The starting design is an antibody Fv set against a phage gp6-like head-tail connector protein.

Target: MDKILEKVKVALRIKNSTAYDDEIETYIRACLYDLDRLNIVYEPDDPEDEIITCIICYVKSKFGSGNESYKESMKAAYRDLRMAIFLDKSHRW

Starting design: VH: QVQLQQSGPEVVKPGASVKMSCKASGYNFDVSFMHWVRQKPGQGLDWIGYIFVDLGYTDYDEKFKGKATLTSDTSTSTAYMELSSLRSEDTAVYYCARQDYEGPPPKDDDYWGQGTLVTVSS VL: DIVMTQSPDSLAVSLGERVTMNCKSSQSLISKNVKKNKLAWYQQKPGQSPKLLIYWASTRASGVPDRFSGSGSGTDFTLTISSVQAEDVAVYYCQQYVNLYTFGGGTKLEIK

Predicted starting complex, target first:
């Protein structure tokens, strides 16, 4: 979690704040649960860059007060990346 | 504190449908998974299915496909299960549950509703 | 589908005795993501909702007494109560959460 949280916080441009850590961790866990139900395999303590990118898209679709159009584009990006990873046999169980 | 409050008992006739609710509080319902479990009188636990609230994704045990329908309403933090074409063997207590012990890193919390008794009698 | 088989169906023991009960799955429950077994144990006391005791086969849930322990890997799992207390009268269920989250049939524990 700590490595994932730090990478996500860099992408959100809040690296030096802990004010949102619990909320962001909640989104990260929901994303990882969604990937796990699809049997997408990744390194649990230090996930591959494409997994991290997928997590960042999901978190951006939920976090902050950004406009709904931006959040929808991030959710669409999450679905596309998740599908691409799922079809790649090297990430399957 | 996490709470799951289920709707009250139902007494219905064979062939009817019933829709029960599970109101969640104390956590972020919008990005959660909600599970449903059946327990017939004097019998064990039967997993029915789950819903991932954010994406609306559902999955069911094969014997409940076409029998159970899972939905949710984020504005009221409420999950729903509808059971159709009820028969006497559907008489049971039905639980909602937040089973969030999966994923890295794990959370070791789970929470169950109090159960909804559905009685199907002629 | 993953079939979960529990044994025995029931046990009757004296207070303070050590109890073991078994759970067998039709397929390996080892998850590649967490490299642990996706197996949970639940306790259901009479008239109550189920309560999580153990997850990942051997990790005690928060607030669960040390007398409860889980062991096993792959397809064969055991729940142990080192010294049975009166409040341990319940039905115990194993559950796989690899796919479709199937429960075992349960083991009923009673005090002689």
């Amino acid at each position: 979690m700590d490595k994932i949280l730090e990478k996500v916080k860099v992408a959100l441009r809040i690296k030096n704040s802990t004010a949102y850590d619990d909320e962001i961790e909640t989104y990260i866990r929901a994303c990882l649960y969604d990937l796990d139900r699809l049997n997408i395999v990744y390194e649990p303590d230090d996930p591959e860059d494409e997994i991290i990118t997928c997590i960042i898209c999901y978190v951006k679709s939920k976090f902050g007060s950004g406009n709904e159009s931006y959040k929808e584009s991030m959710k669409a990006a999450y679905r596309d990346l998740r599908m691409a990873i799922f079809l790649d046999k090297s990430h399957r169980w | 504190q996490v709470q799951l409050q289920q709707s009250g008992p139902e007494v219905v006739k064979p062939g009817a449908s019933v829709k029960m609710s599970c109101k969640a509080s104390g956590y972020n319902f919008d990005v959660s998974f909600m599970h449903w479990v059946r327990q017939k009188p004097g019998q064990g636990l039967d997993w029915i299915g789950y819903i991932f609230v954010d994406l609306g994704y559902t999955d069911y045990d094969e014997k409940f496909k076409g029998k159970a329908t899972l939905t949710s309403d984020t504005s009221t933090s409420t999950a729903y299960m509808e059971l159709s074409s009820l028969r006497s063997e559907d008489t049971a207590v039905y639980y909602c549950a937040r089973q969030d012990y999966e994923g890295p890193p794990p959370k070791d919390d789970d929470y169950w509703g109090q159960g909804t008794l559905v009685t199907v009698s002629s | 589908d993953i079939v979960m088989t529990q044994s025995p169906d029931s046990l009757a023991v004296s207070l303070g005795e050590r109890v073991t009960m078994n759970c067998k799955s039709s397929q390996s429950l080892i998850s590649k993501n967490v490299k642990k077994n996706k197996l949970a144990w639940y306790q259901q006391k009479p008239g109550q909702s189920p309560k999580l005791l153990i997850y990942w086969a051997s990790t005690r849930a928060s607030g669960v007494p040390d007398r409860f322990s889980g062991s096993g890997s792959g397809t064969d799992f055991t729940l142990t109560i080192s010294s049975v207390q009166a409040e341990d009268v319940a039905v115990y269920y194993c559950q796989q959460y690899v796919n479709l989250y199937t429960f075992g049939g349960g083991t009923k524990l009673e005090i002689k």

All structures and binding outcomes here are predictions, untested by experiment. Numbering runs sequentially along each chain; H: and L: mark heavy- and light-chain residues, and target residues have no prefix.

The heavy chain lies across the target's helices. H:Phe52 rests on Ala30, Asp34 and Tyr58, H:Asp54 pairs with Lys62 and Lys75, and H:Phe33 and H:Glu102 meet Tyr33. From the light chain, L:Tyr101 hydrogen-bonds to Tyr33, while L:Asn33 and L:Lys38 engage Asp36. Each mutant is built on and compared with the incumbent, the best design so far.

## Tyrosine in CDR-H3

Q: What does H:Pro105Tyr do?

A: Predicted binding is unchanged. The proline has no steady contact, and the tyrosine only grazes Ala30 and Tyr33, in a different pose. The incumbent stays.

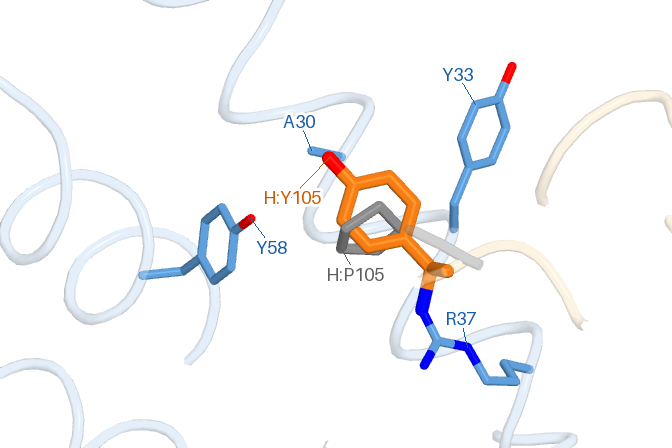
H:Pro105Tyr near target Ala30 and Tyr33, with the old binder laid onto the new pose (old side chain gray, new orange, target blue). Only one of the repeated predictions is pictured each time, with dashes for its possible hydrogen bonds; the text goes by what most predictions agree on, which may be fewer bonds.

## CDR-H3 and CDR-L1

Q: How do H:Pro104Ala and L:Lys38Tyr fare together?

A: Predicted binding is far weaker, and no reliable pose emerges. H:Pro104 has no steady contact to lose, whereas tyrosine cannot reproduce L:Lys38's salt bridge to Asp36. Either substitution could be responsible.

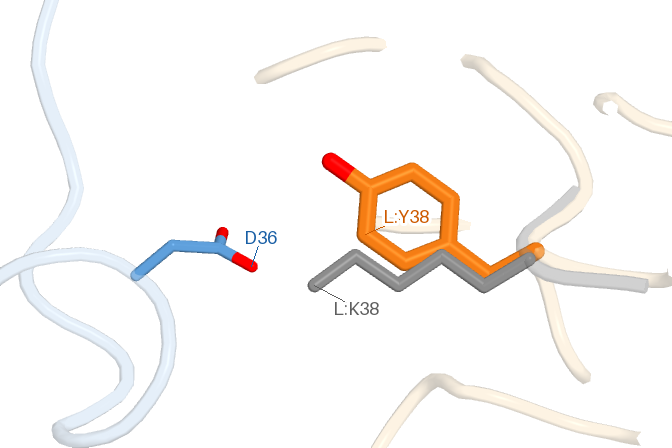
L:Lys38Tyr and Asp36, with the mutant laid onto the incumbent's pose.

## An amide in CDR-H3

Q: What about H:Glu102Gln?

A: Predicted binding is much stronger, making this the incumbent. Glutamine still lies against Tyr33 and now hydrogen-bonds to it, while the H:Asp100 backbone bonds to Arg29. A neutral amide probably suits a surface bearing acidic Asp36 better than another acid does.

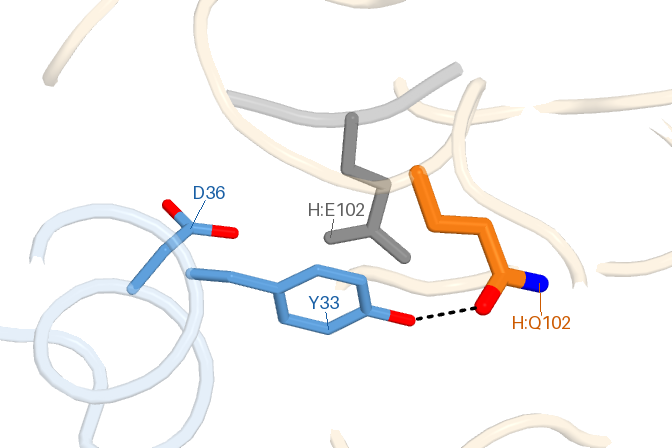
H:Glu102Gln with Tyr33 and Asp36.

## Two aromatics in CDR-H3

Q: What happens with H:Gln99Trp plus H:Pro105Tyr?

A: Predicted binding improves, and both are carried forward. In this background H:Pro105 already touches Met1 and Arg29. Tyrosine keeps the backbone bond to Arg29, covers Met1, Ile4 and Leu32, and hydrogen-bonds to the Met1 and Pro44 backbones. H:Trp99 loses glutamine's faint touch on Tyr33. Filling the hydrophobic patch plausibly helps, though neither substitution is isolated here.

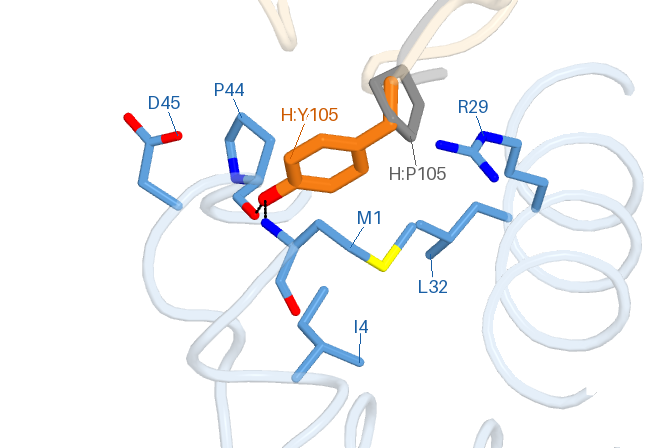
H:Pro105Tyr with Met1, Ile4, Arg29, Leu32 and Pro44.

## Isoleucine in CDR-H2

Q: How does H:Phe52Ile compare?

A: Predicted binding is greatly reduced. The ring's packing on Ala30, Asp34 and Tyr58 gives way to glancing contact with Asp34 and Arg37, and the pose shifts. Hydrophobicity alone apparently cannot replace a broad, flat face.

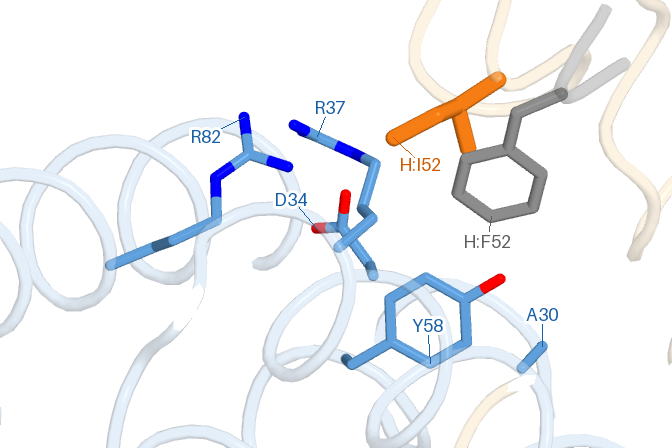
H:Phe52Ile with Ala30, Asp34, Arg37 and Tyr58.

## Isoleucine in CDR-H1

Q: What is the effect of H:His35Ile?

A: It is expected to hurt. Histidine only brushes Tyr33, and isoleucine makes no steady contact. So small a change hardly explains the result.

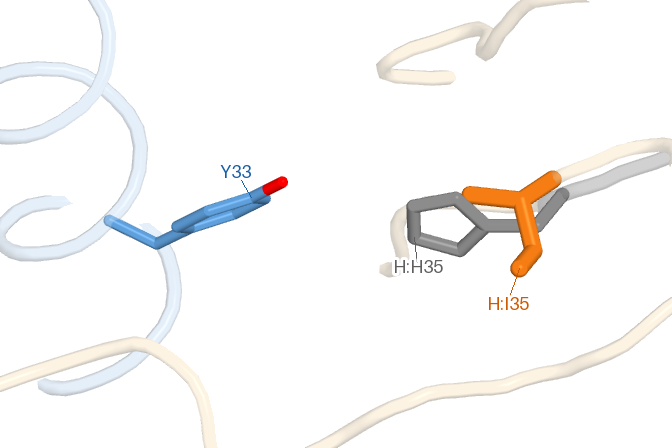
H:His35Ile beside Tyr33.

## Valine in CDR-H1

Q: And the smaller H:His35Val?

A: Predicted binding is again weaker, and the touch on Tyr33 is again lost. Histidine may offer polarity or loop support that these branched hydrocarbons lack.

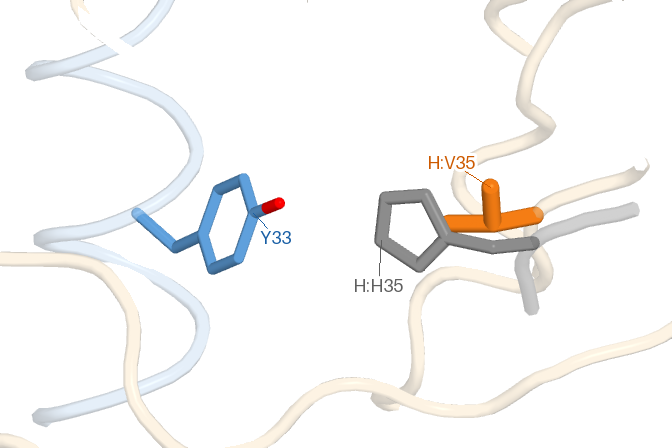
H:His35Val beside Tyr33.

## Asparagine in CDR-L3

Q: What does L:Tyr101Asn change?

A: Predicted binding holds level, so tyrosine stays. Its hydrogen bond to Tyr33 disappears, but H:Tyr50 gains one to Arg37 and H:Pro104 meets Asp36, perhaps compensating.

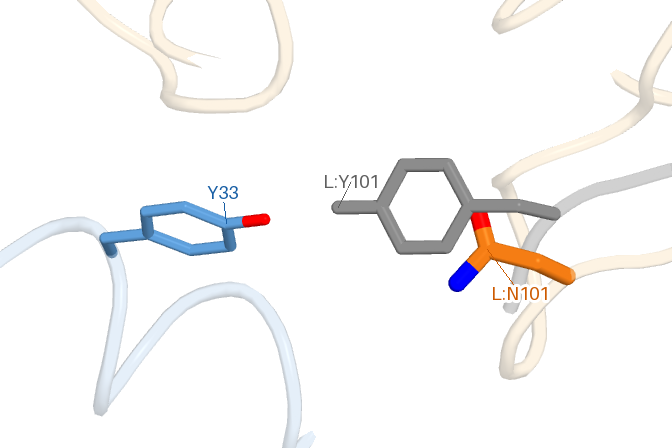
L:Tyr101Asn beside Tyr33.

## Two light-chain loops

Q: What follows from L:Lys38Gln with L:Tyr101Phe?

A: Predicted binding falls sharply, leaving no trustworthy pose. The pair removes the charge facing Asp36 and the hydroxyl bonding to Tyr33. Since that hydroxyl proved dispensable with asparagine, suspicion falls on losing the lysine, without proof.

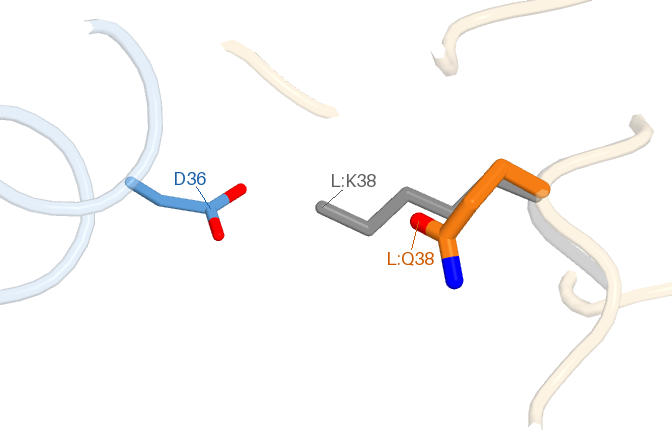
L:Lys38Gln and Asp36, with the mutant laid onto the incumbent's pose.

## CDR-H2 and CDR-H3

Q: How does H:Asp54Ser with H:Gln102Arg fare?

A: The pair is expected to hurt badly. Serine hydrogen-bonds to Tyr58 and Lys62 but forfeits the salt bridges to Lys62 and Lys75. Arginine trades the Tyr33 hydrogen bond for a salt bridge to Asp36, which L:Asn33 releases. The blame cannot be divided.

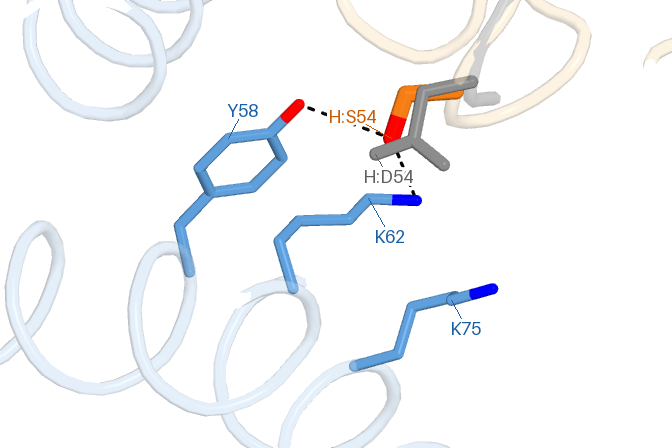
H:Asp54Ser with Tyr58, Lys62 and Lys75.

## A longer acid in CDR-H2

Q: What about H:Asp54Glu?

A: Predicted binding is reduced. Glutamate retains the Tyr58 hydrogen bond and the Lys75 salt bridge, but loses the bridge to Lys62, and H:Phe52 comes off Tyr58. The extra carbon seems to misplace the charge.

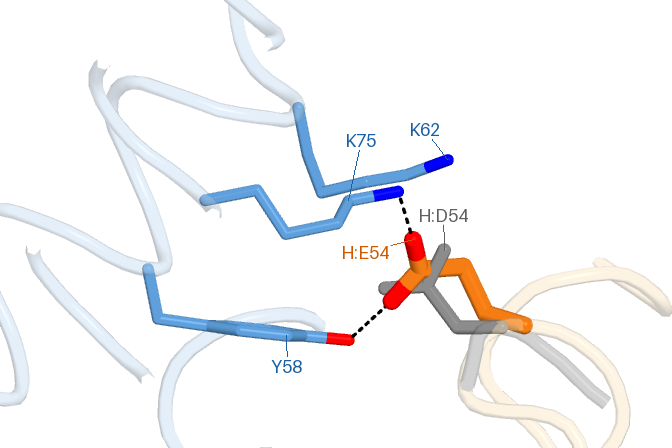
H:Asp54Glu with Tyr58, Lys62 and Lys75.

## A hydrocarbon in CDR-H2

Q: Where does H:Asp54Ile lead?

A: To far weaker predicted binding. Isoleucine rests against Tyr58 and Lys75 with no hydrogen bond or salt bridge. This lysine-lined site appears to need a negative charge, ideally at aspartate's reach.

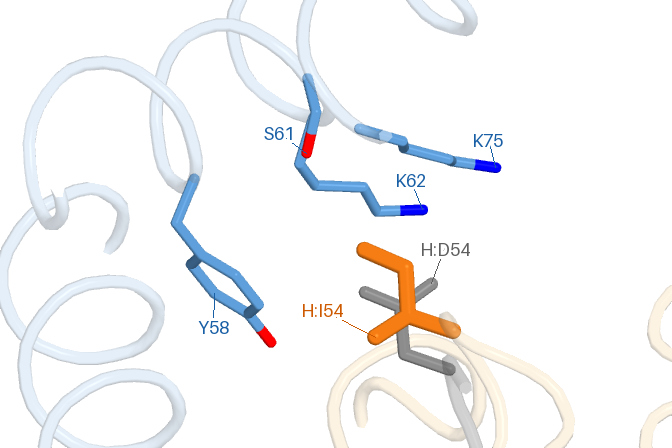
H:Asp54Ile with Tyr58, Lys62 and Lys75.

## Glutamate in CDR-H2

Q: What does H:Tyr57Glu bring?

A: Predicted binding is stronger, and this mutant becomes the incumbent. Tyrosine simply leans on Arg37, whereas glutamate forms salt bridges with Arg37 and Arg82. These presumably outweigh repulsion from nearby Asp34 and H:Phe52's lost contact with Ala30.

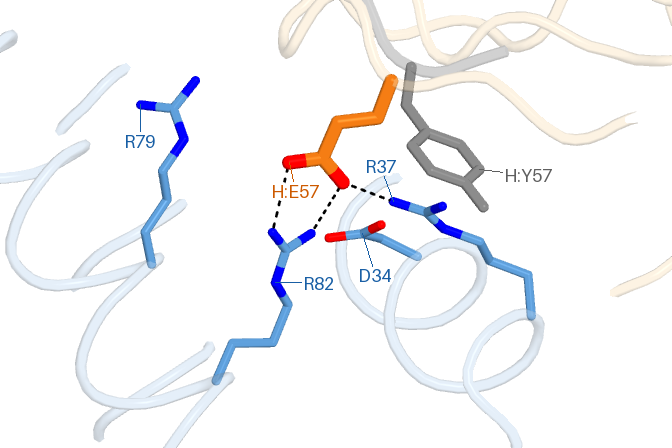
H:Tyr57Glu with Asp34, Arg37 and Arg82.

## CDR-H1 and CDR-H3

Q: How do H:Asp30Trp and H:Tyr105Arg perform?

A: Together they weaken predicted binding. Both residues at H:30 merely skim Lys62. Arginine keeps Leu32 and the backbone bond to Arg29, but gives up Met1, Ile4 and tyrosine's other hydrogen bonds, which now include one to Asp45. Poorer coverage of the patch is a likely cause, though untested alone.

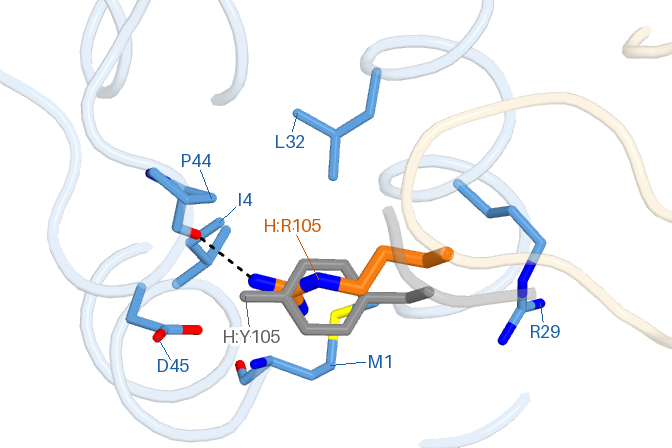
H:Tyr105Arg with Met1, Ile4, Leu32 and Asp45.

## An amide in CDR-H2

Q: What results from H:Phe52Gln?

A: Predicted binding drops. Glutamine scarcely reaches Asp34 and leaves Tyr58, and H:Asp54 also stops packing on Tyr58. As with isoleucine, the missing ring seems to matter.

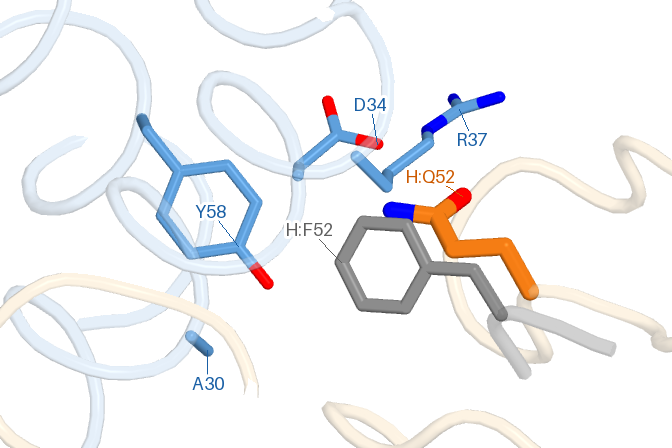
H:Phe52Gln with Asp34 and Tyr58.

## CDR-H3 and CDR-L3

Q: What about H:Tyr105Phe with L:Val98Leu?

A: Predicted binding is unchanged, and neither is kept. Phenylalanine loses the hydroxyl's bonds but covers Met1, Ile4, Leu32 and Pro44, suggesting that packing matters more here. At L:98, valine's contact with Trp93 becomes a light touch on Asn39.

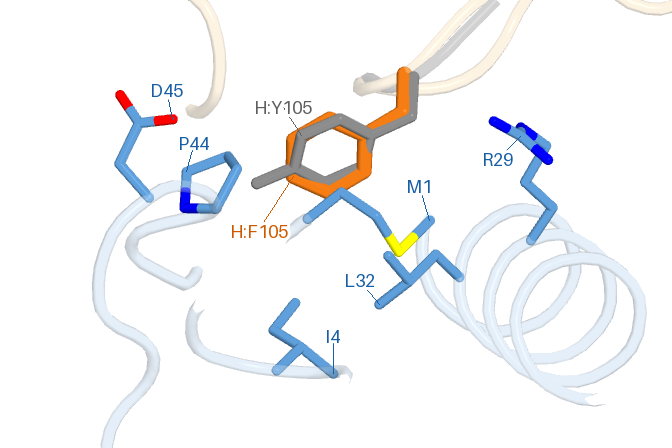
H:Tyr105Phe with Met1, Ile4, Leu32 and Pro44.

## Two aliphatic side chains

Q: How does H:Tyr105Met with L:Asn33Leu compare?

A: Predicted binding is about the same, so the incumbent stands. Methionine in CDR-H3 still covers Met1 and Leu32. Leucine in CDR-L1 exchanges hydrogen bonds to Asp36 and the Ile40 and Tyr42 backbones for packing on Val41, Tyr42 and Pro44. Both sites seem to accept hydrophobic contact, unless opposing effects cancel.

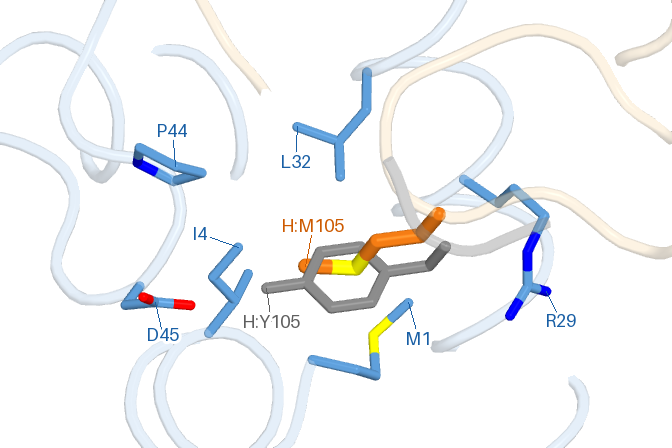
H:Tyr105Met with Met1 and Leu32.

## Arginine in CDR-L1

Q: What does L:Lys32Arg do?

A: It leaves predicted binding unchanged and is not adopted. Arginine keeps lysine's contact with Trp93 and adds Val41; either long, basic side chain appears to fit.

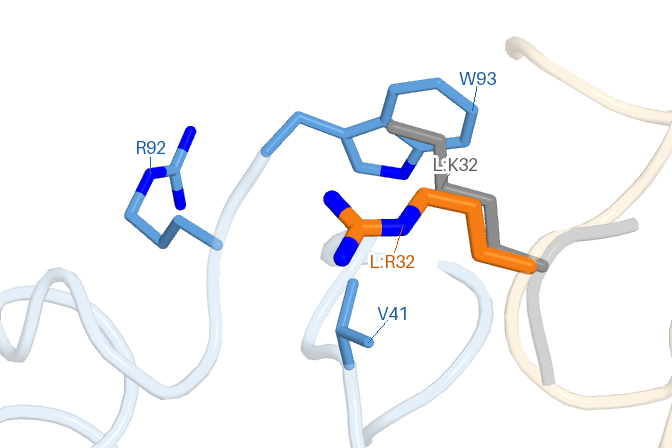
L:Lys32Arg with Val41 and Trp93.

## The resulting design

The best design carries H:Tyr57Glu, H:Gln99Trp, H:Glu102Gln and H:Pro105Tyr. Its interface is confidently modelled, and its predicted binding is far stronger than the starting design's.

Final design: VH: QVQLQQSGPEVVKPGASVKMSCKASGYNFDVSFMHWVRQKPGQGLDWIGYIFVDLGETDYDEKFKGKATLTSDTSTSTAYMELSSLRSEDTAVYYCARWDYQGPYPKDDDYWGQGTLVTVSS VL: DIVMTQSPDSLAVSLGERVTMNCKSSQSLISKNVKKNKLAWYQQKPGQSPKLLIYWASTRASGVPDRFSGSGSGTDFTLTISSVQAEDVAVYYCQQYVNLYTFGGGTKLEIK

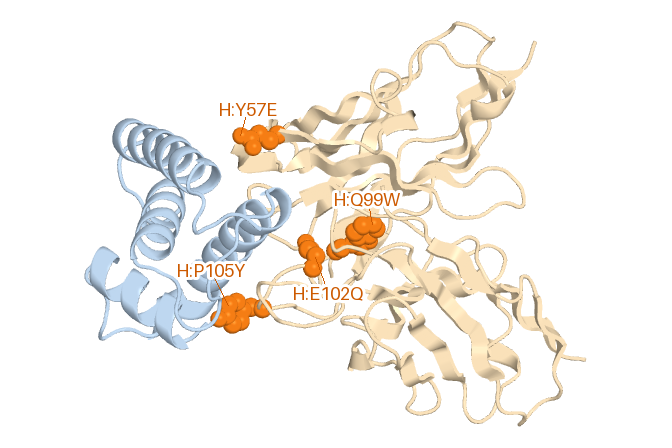
The final complex, target pale blue and binder pale orange, with side chains that differ from the start as orange spheres.

Against this target, the predictions favor well-placed acids in CDR-H2: aspartate at H:54 for Tyr58, Lys62 and Lys75, and glutamate at H:57 for Arg37 and Arg82. They favor an aromatic ring at H:52 against Asp34 and Tyr58, and neutral glutamine at H:102 beside Tyr33. Histidine is preferred at H:35, where it hydrogen-bonds to Tyr33 in the final model. The Met1, Ile4 and Leu32 patch appears to want a large hydrophobic side chain at H:105, and Asp36 probably wants lysine at L:38, though both readings rest on paired substitutions. L:32, L:33, L:98 and L:101 look more forgiving.

The predictions argue against removing the H:52 ring, lengthening or neutralizing the H:54 acid, restoring an acid at H:102, or putting branched hydrocarbons at H:35, and more tentatively against arginine at H:105 or giving up the charge at L:38.